# Editing a minibinder against a DksA C4-type domain-containing protein

The target was a DksA C4-type domain-containing protein from Amycolatopsis.

Target sequence: MGNVIHAEPTDLLAVIRLRRGVVGECRRVSHLVPLPAEGPIPMQLTALCGEIILPSDAEVLNRIGGMPCEACLARQARREYRALR

Starting binder, the first template: NNLNFAIARSTIFELKGKPYLALIAYYKDTPSADLVIIDLKKLLDPDKKPDKIGIYPNLPIEKKGDKLIFYVEFDGKKLKFEIDKNGKVSVYEQ

Computed backbone of the complex, before any changes:
Amino acid sequence: MGNVIHAEPTDLLAVIRLRRGVVGECRRVSHLVPLPAEGPIPMQLTALCGEIILPSDAEVLNRIGGMPCEACLARQARREYRALR
Amino acid sequence: NNLNFAIARSTIFELKGKPYLALIAYYKDTPSADLVIIDLKKLLDPDKKPDKIGIYPNLPIEKKGDKLIFYVEFDGKKLKFEIDKNGKVSVYEQ
């Protein structure tokens, strides 16, 4: 969740993909996930698109893997577009 | 201490009169970035799906002062990307 009234630089935006076997390969896209700047990793991760990701289902990535999630990208684009105005 | 996920940054830029979203992913421990460039109008239109735009893995990052810098050729142009210490991205046509 990145719905903070004041500035957003306190959140990290992570790139996370589900491990093999959790979803089909054509659906194994890279999600954008806001993480708190401080404190523990939440027990559930919520991508910008609304997908709930359990940390145990998350693949550790050293790069963008697969296609980025279009819904996450659309949400991030809307955030960027609002920041221009 | 090593969470092995990429940090994402993004910005909107124009090239040849067309707006794009740039998404950049990088890791604090490696001097490289992955870049995705996507047609903004198609991305924001609920009735359209974005076409494949550009996916550029493993771009070398240069550090210049407090900024991270990398270059890419996109749509026939050389672009310079800068990420400042606060994570703000700027894009320049070379």
């Amino acid at each position: 969740m990145g719905n903070v009234i004041h500035a957003e630089p306190t959140d990290l935006l992570a790139v996370i993909r589900l491990r093999r076997g959790v979803v089909g390969e054509c659906r194994r896209v890279s999600h954008l996930v806001p993480l708190p700047a401080e404190g523990p990793i939440p027990m559930q991760l919520t991508a910008l698109c609304g997908e709930i990701i359990l940390p145990s289902d998350a693949e550790v990535l050293n790069r963008i893997g697969g296609m980025p999630c279009e819904a996450c990208l659309a949400r991030q684009a809307r955030r960027e577009y609002r920041a221009l105005r | 201490n090593n969470l092995n996920f990429a940090i994402a940054r993004s910005t909107i830029f124009e090239l040849k009169g067309k707006p794009y979203l740039a998404l950049i992913a990088y890791y604090k421990d490696t001097p490289s970035a992955d870049l995705v460039i996507i047609d903004l109008k198609k991305l924001l239109d609920p009735d359209k799906k974005p076409d494949k735009i550009g996916i550029y893995p493993n771009l070398p990052i240069e550090k210049k002062g407090d900024k991270l810098i990398f270059y890419v050729e996109f749509d026939g142009k050389k672009l310079k990307f800068e990420i400042d210490k606060n994570g703000k991205v700027s894009v320049y046509e070379q």

All structures and effects described here were computed, not measured by experiment.

1. With F5Q and L40K, the binder was predicted to rank far below the template. Binder F5, in a loop, had rested against target A14 and L35, while binder L40, in the helix, only grazed target A77. The mutant could not be placed on the target with confidence, so its contacts were unknown. Both edits replaced a hydrophobic side chain with a polar one near nonpolar surface, a plausible cost, but their effects could not be separated. Neither was kept.

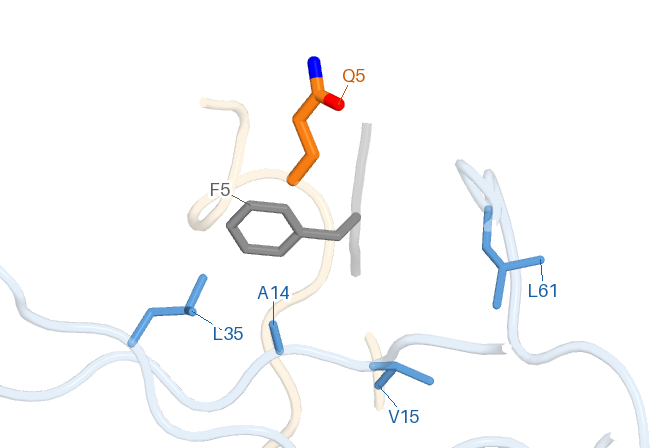
F5Q near target A14, V15, L35 and L61, with the mutant laid onto the template's pose, the old side chain in gray, the new one in orange and target residues in blue. In every panel, a dashed line is a polar contact in that particular model; a bond that most other predictions lack is treated as absent in the text.

2. If tested, L3I would be expected to come out level with the template. The loop leucine had touched target I41, whereas isoleucine found no lasting contact. Losing that contact at no evident cost suggested that it contributed little. The template kept L3.

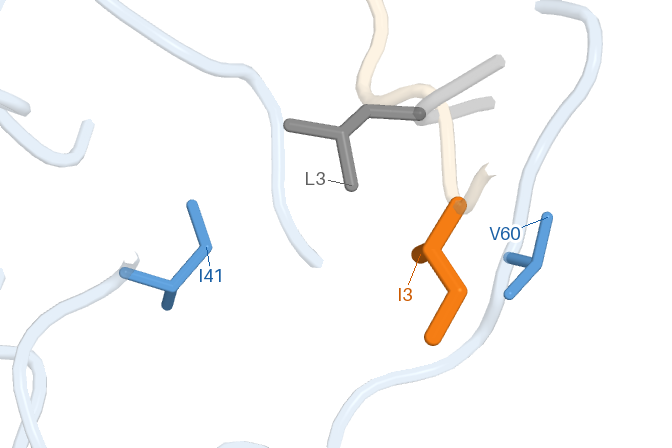
L3I, shown with target I41 and V60.

3. Set against the template, the L23I mutant was predicted to bind more weakly. Both side chains, on the binder's second strand, lay against target L32 and L73, so the contacts alone did not explain the loss. Isoleucine branches closer to the backbone than leucine and may have fitted the same hydrophobic space less well. Leucine stayed.

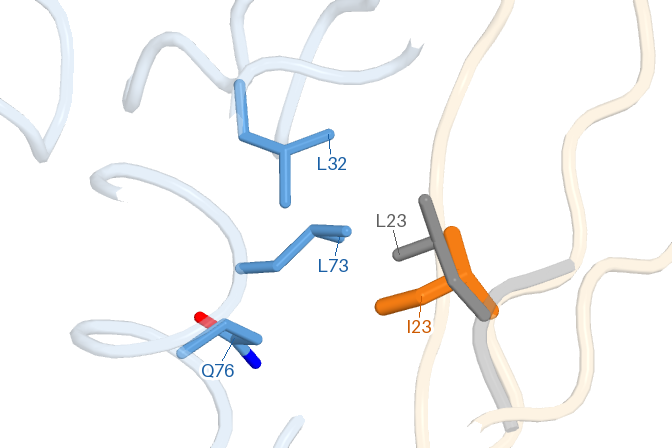
L23I, shown with target L32, L73 and Q76.

4. Following N1Q and N4D, modelled binding was essentially unaltered. In the binder's N-terminal loop, N1 had no stable partner, and glutamine reached the backbone of target G39 with a hydrogen bond. Binder N4 had brushed target V60 and L61, and aspartate brushed only V60. Elsewhere, binder P50 lost its contact with target E70. The new hydrogen bond, at a probably mobile chain end, came with no net gain, and both edits were dropped.

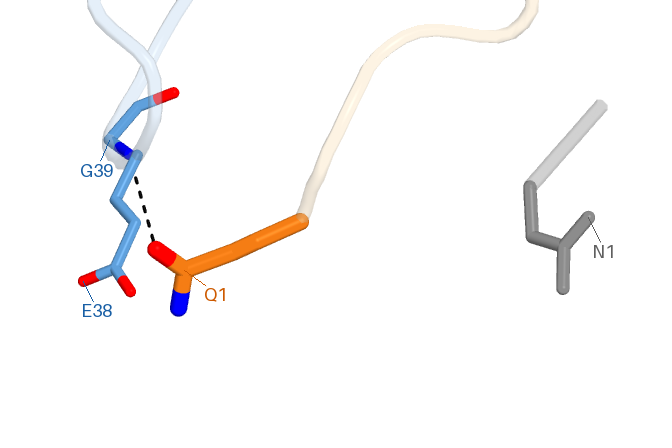
N1Q near target E38 and G39, with the old binder laid onto the new pose.

5. I12M was tried, and predicted binding dropped. On the binder's first strand, methionine met the same target helix residues as isoleucine: E80, Y81 and L84. However, contacts between binder I38 and target L73, and between binder P50 and target E70, disappeared. Isoleucine is more rigid and well suited to a strand, so it may have held the binder against the helix better. The template kept I12.

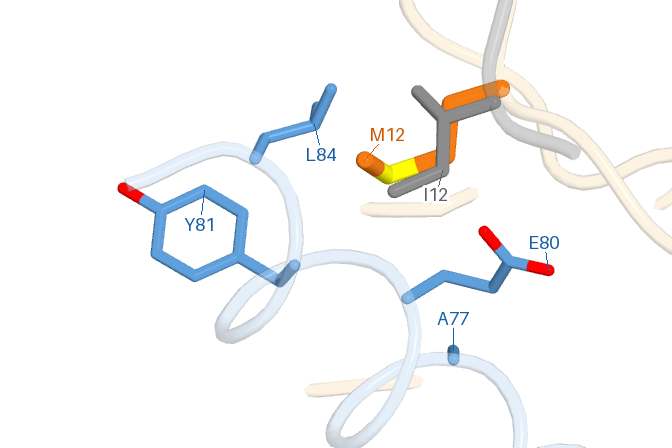
I12M, shown with target A77, E80, Y81 and L84.

6. With S10T, the binder was predicted to rank alongside the template. Serine, on the first strand, had hydrogen-bonded to target Q76 and E80 and leaned on E80. Threonine preserved all of this and added packing against Q76, while binder L23 gained contact with target I64. Retaining the hydroxyl probably made the exchange easy, but the extra methyl group brought no clear benefit. The template was unchanged.

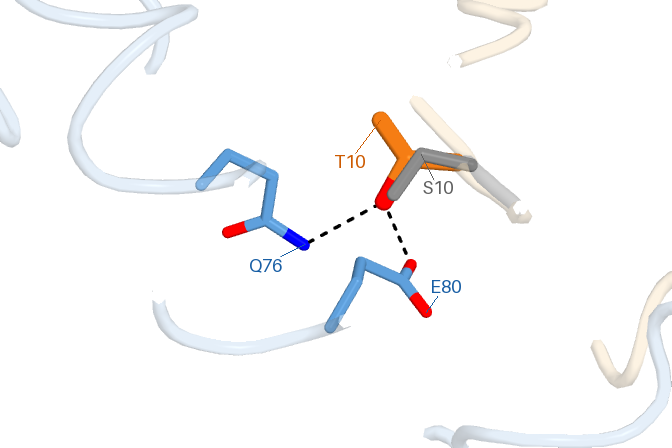
S10T, shown with target Q76 and E80.

7. In a test, F5V would be expected to finish level with the template. Valine kept the loop's contact with target A14 and exchanged target L35 for V60. Binder N1 also gained a backbone hydrogen bond with target A37, and binder V36 lost touch with target P68. An aromatic ring thus seemed dispensable at position 5, at least when another hydrophobic group replaced it. The edit was not carried forward.

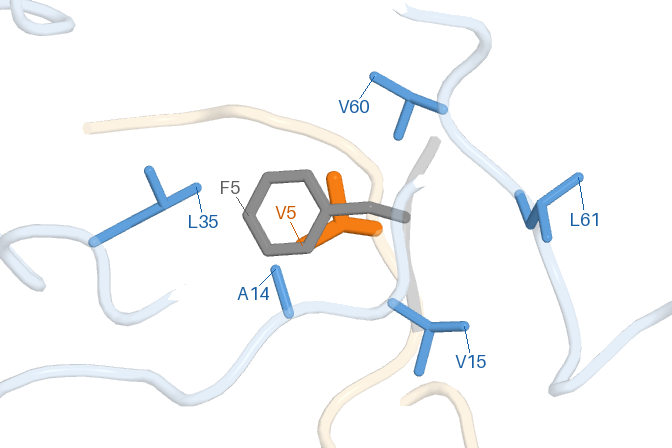
F5V, shown with target A14, V15, L35, V60 and L61.

8. Compared with the template, the P50L mutant bound more tightly in the prediction. Proline and leucine, in a binder loop, both sat against target E70, so no new partner accounted for the gain. Leucine may have covered the nonpolar stem of the glutamate better, or removing the proline ring may have let the loop settle more comfortably. This mutant became the template.

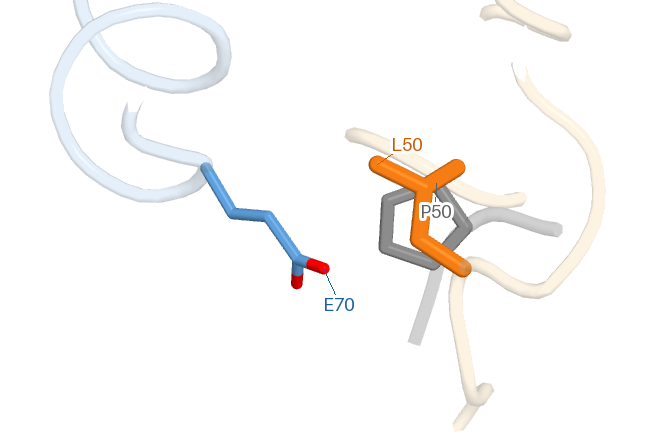
P50L, shown with target E70.

9. After S10T was made on the new template, computed binding remained about the same. The strand residue again kept its hydrogen bonds to target Q76 and E80 and packed against both, where serine had packed only against E80. Either small hydroxyl side chain appeared to suit this polar spot on the target helix. The template retained serine.

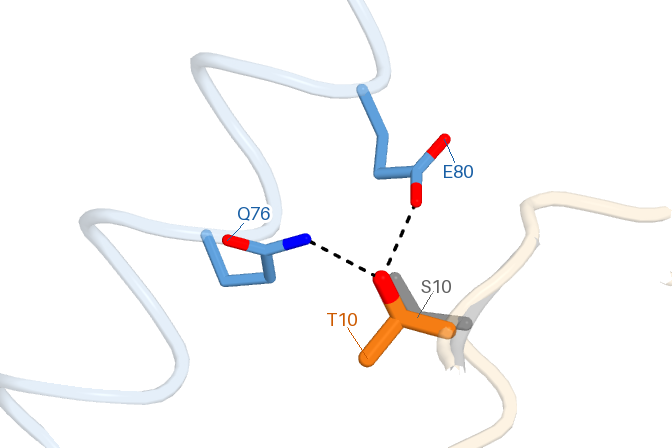
S10T beside target Q76 and E80.

10. When A8S was tried, modelled binding fell. Alanine, on the first strand, had formed a backbone-to-backbone hydrogen bond with target L13 and also nestled against that residue. Serine kept the backbone pairing and added a hydrogen bond to the L13 backbone, but lost the packing. A hydroxyl must shed water to enter an interface, and the new bond probably did not repay that cost. Alanine stayed.

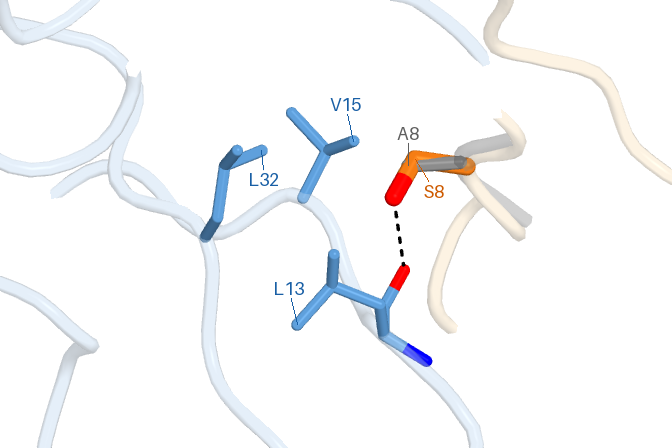
A8S, shown with target L13, V15 and L32.

11. With N4I, the binder's predicted rank was about that of the template. Asparagine at this loop position had only skimmed target V60, and isoleucine skimmed V60 and L61. Added hydrophobicity apparently achieved little where the side chain remained at the edge of the interface. The edit was set aside.

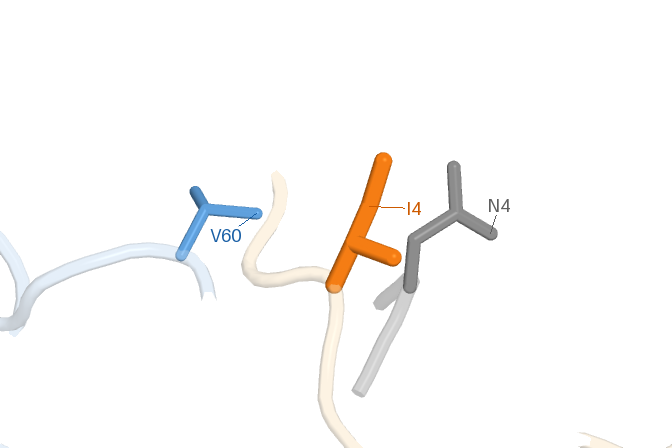
N4I, shown with target V60.

12. If tested, L40I would be expected to match the template. Leucine, in the binder's helix, had lain just within reach of target A77 and Y81, and isoleucine settled more firmly on Y81. Binder L44 gained target A74, but binder L43 and L44 both lost target A77, and binder N58 lost a hydrogen bond to target R63. The gains and losses may have cancelled, and the template kept L40.

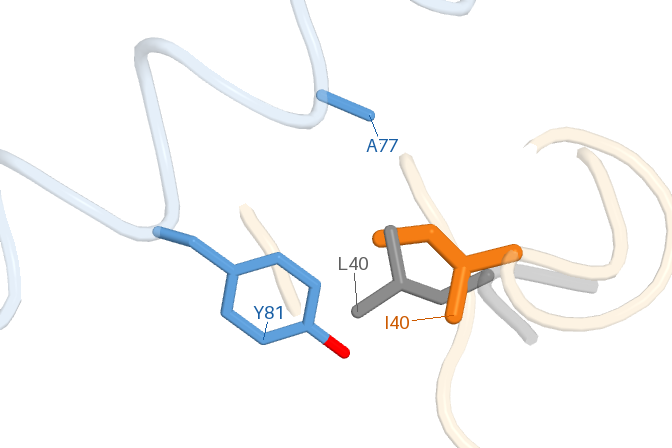
L40I, shown with target A77 and Y81.

13. Against the template, the mutant carrying A25Q and L50Y was the weaker predicted binder. On the second strand, alanine had contacted target I64, and glutamine reached both I64 and V15. Tyrosine at binder loop position 50 lay against target E70 as leucine had, while the hydrogen bond from binder N58 to target R63 was lost. A polar amide between hydrophobic residues could have been costly, as could the bulkier ring, but neither edit was examined alone. Both were dropped.

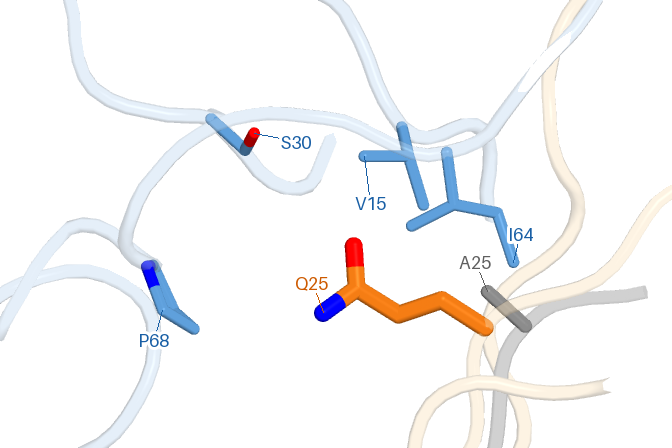
A25Q, shown with target V15, S30, I64 and P68.

14. Following I55R, predicted binding was enhanced. Isoleucine, on the fourth strand, had rested on target M67, whereas arginine hydrogen-bonded to the backbone of target I64 and G66. Its long side chain and several hydrogen-bond donors probably suited the carbonyl groups of this target loop. Binder A6, I7 and L23 also gained contacts with target R63, L12 and I64, respectively, although binder D34 lost its bond to the target I64 backbone and binder L43 and L44 lost target A77. The template now carried P50L and I55R.

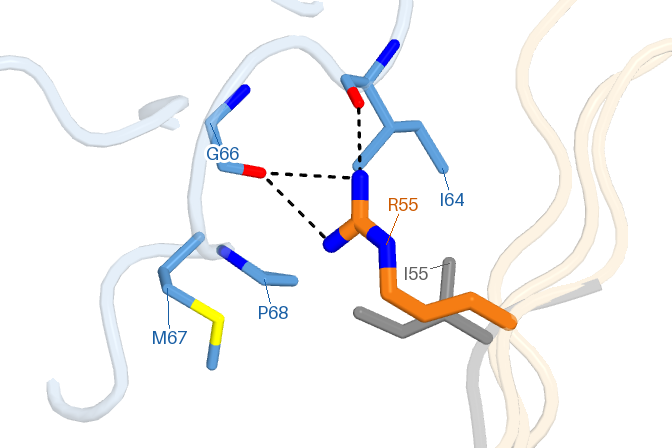
I55R, shown with target I64, G66, M67 and P68.

15. V36D was tried, and computed binding declined. Valine, on the third strand, had fitted against target I64 and P68, but aspartate made only glancing contact with P68. Target I64 also lost its packing with binder L23 and its hydrogen bond from binder R55. Binder D34 regained its bond to that residue's backbone and binder I53 met target P68, evidently without making up the difference. A charged carboxylate was probably a poor match for this nonpolar patch, and valine stayed.

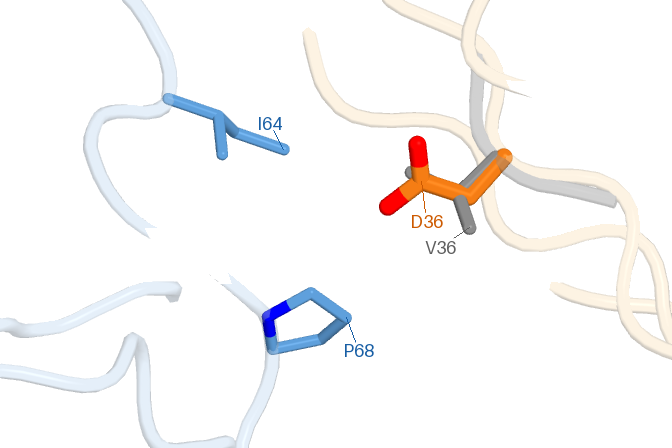
V36D, shown with target I64 and P68.

16. With L43W and L44K, the binder ranked far below the template in the prediction. In the binder's helix, L43 had contacted target L73 and A74, and tryptophan extended this to A77. Binder L44 had lain against target R78 and hydrogen-bonded to it through the backbone, whereas lysine held no lasting contact. Contacts shifted elsewhere too: among other changes, binder L40 and L50 gained packing while N4, A6 and L23 lost some. The large ring may have displaced the binder, or target R78 may have repelled the lysine, but the paired edits left the cause open. Neither was kept.

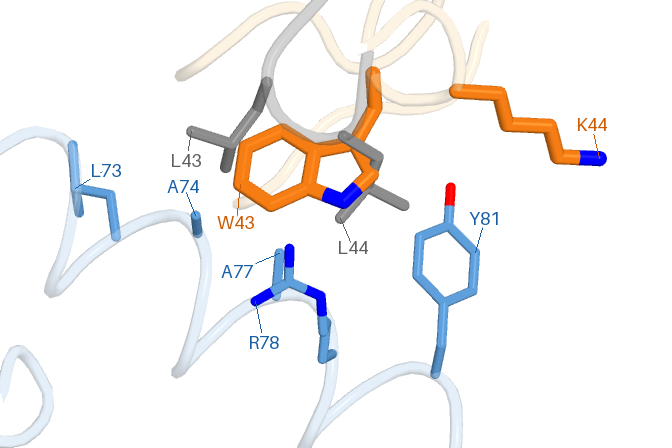
L43W and L44K near target L73, A74, A77, R78 and Y81, with the old binder laid onto the new pose.

17. If tested together, S10T and K52I would be expected to come out ahead of the template. Threonine kept the first strand's hydrogen bonds to target Q76 and E80 and added packing on Q76. Binder K52, in a loop, had lacked a stable partner, while isoleucine lay against the nonpolar target residues M67 and P68. Binder L50 gained target L73, and binder V36 lost target P68. Because S10T alone had been neutral on two earlier templates, K52I was the likelier source of the gain, though it was never tried alone. Both edits entered the template.

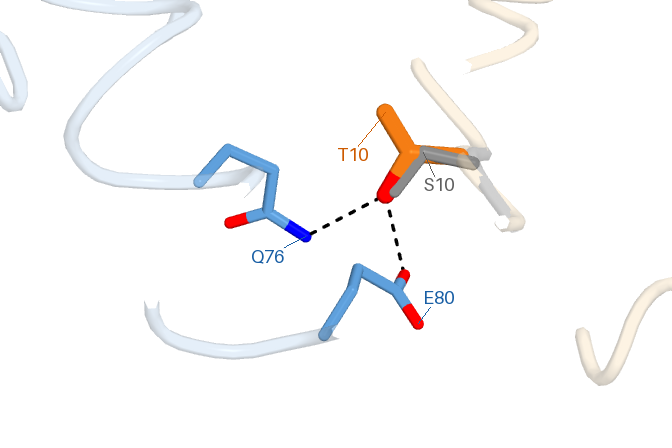
S10T, with target Q76 and E80 drawn alongside.

18. The S32L mutant and the template were predicted to bind about equally. Serine, on the third strand, had hydrogen-bonded to target R63 through both its backbone and its side chain, whereas leucine scarcely reached that arginine. Those bonds apparently added little, perhaps because water or other binder residues could satisfy the arginine instead. The template kept S32.

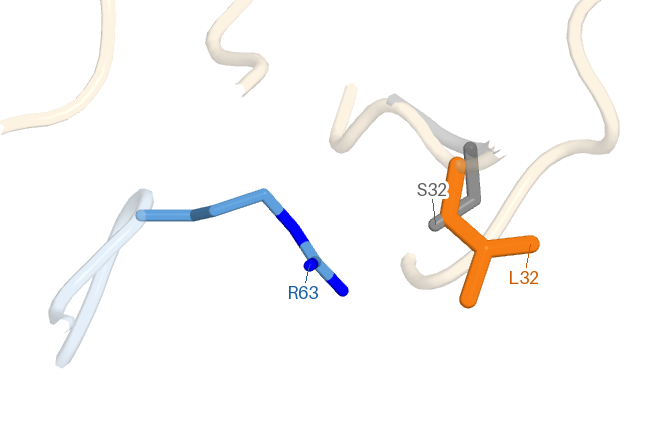
S32L, shown with target R63.

The best design overall was mutant 17, which carried S10T, P50L, K52I and I55R. It was predicted to bind far better than the starting design, and its interface was modelled with confidence.

Final sequence: NNLNFAIARTTIFELKGKPYLALIAYYKDTPSADLVIIDLKKLLDPDKKLDIIGRYPNLPIEKKGDKLIFYVEFDGKKLKFEIDKNGKVSVYEQ

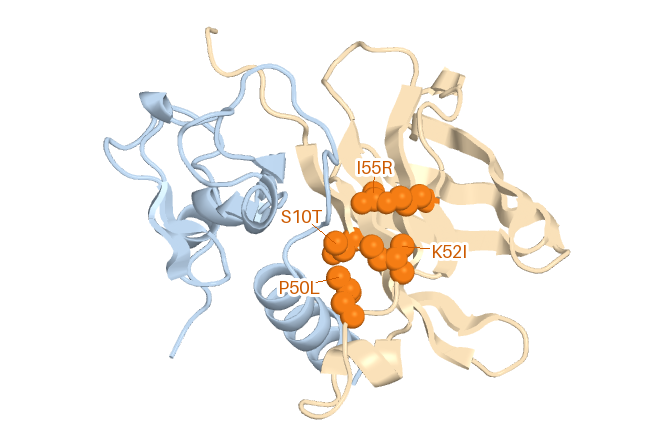
The whole final complex, with the target in pale blue, the binder in pale orange and the side chains that differ from the start as orange spheres.

The predictions favored a binder that paired its backbone with a target strand and covered the neighboring helix and loop with closely fitting nonpolar side chains. Binder A6 and A8 made the backbone bonds to target V15 and L13, with alanine preferred over serine at position 8. Binder I12 covered target E80, Y81 and L84, binder L23 met target L32, I64 and L73, and binder V36 lay on target I64. Shape appeared to matter here, since even I12M and L23I lowered predicted binding.

Around that core, the predictions favored leucine at binder position 50, against target E70 and L73, and probably isoleucine at 52, against target M67 and P68. Polar groups fitted at particular sites: arginine at binder position 55 for the target backbone near G66, and either serine or threonine at 10 for target Q76 and E80. The edits tried at binder positions 1, 3, 4 and 32 made little difference, as did hydrophobic exchanges at 5 and 40.

The changes to avoid, by these predictions, mostly put polarity or bulk into nonpolar contacts. A8S and V36D each showed the cost of polarity alone. The pairs F5Q with L40K, A25Q with L50Y, and L43W with L44K pointed the same way, although the loss could not be assigned to either member of any pair.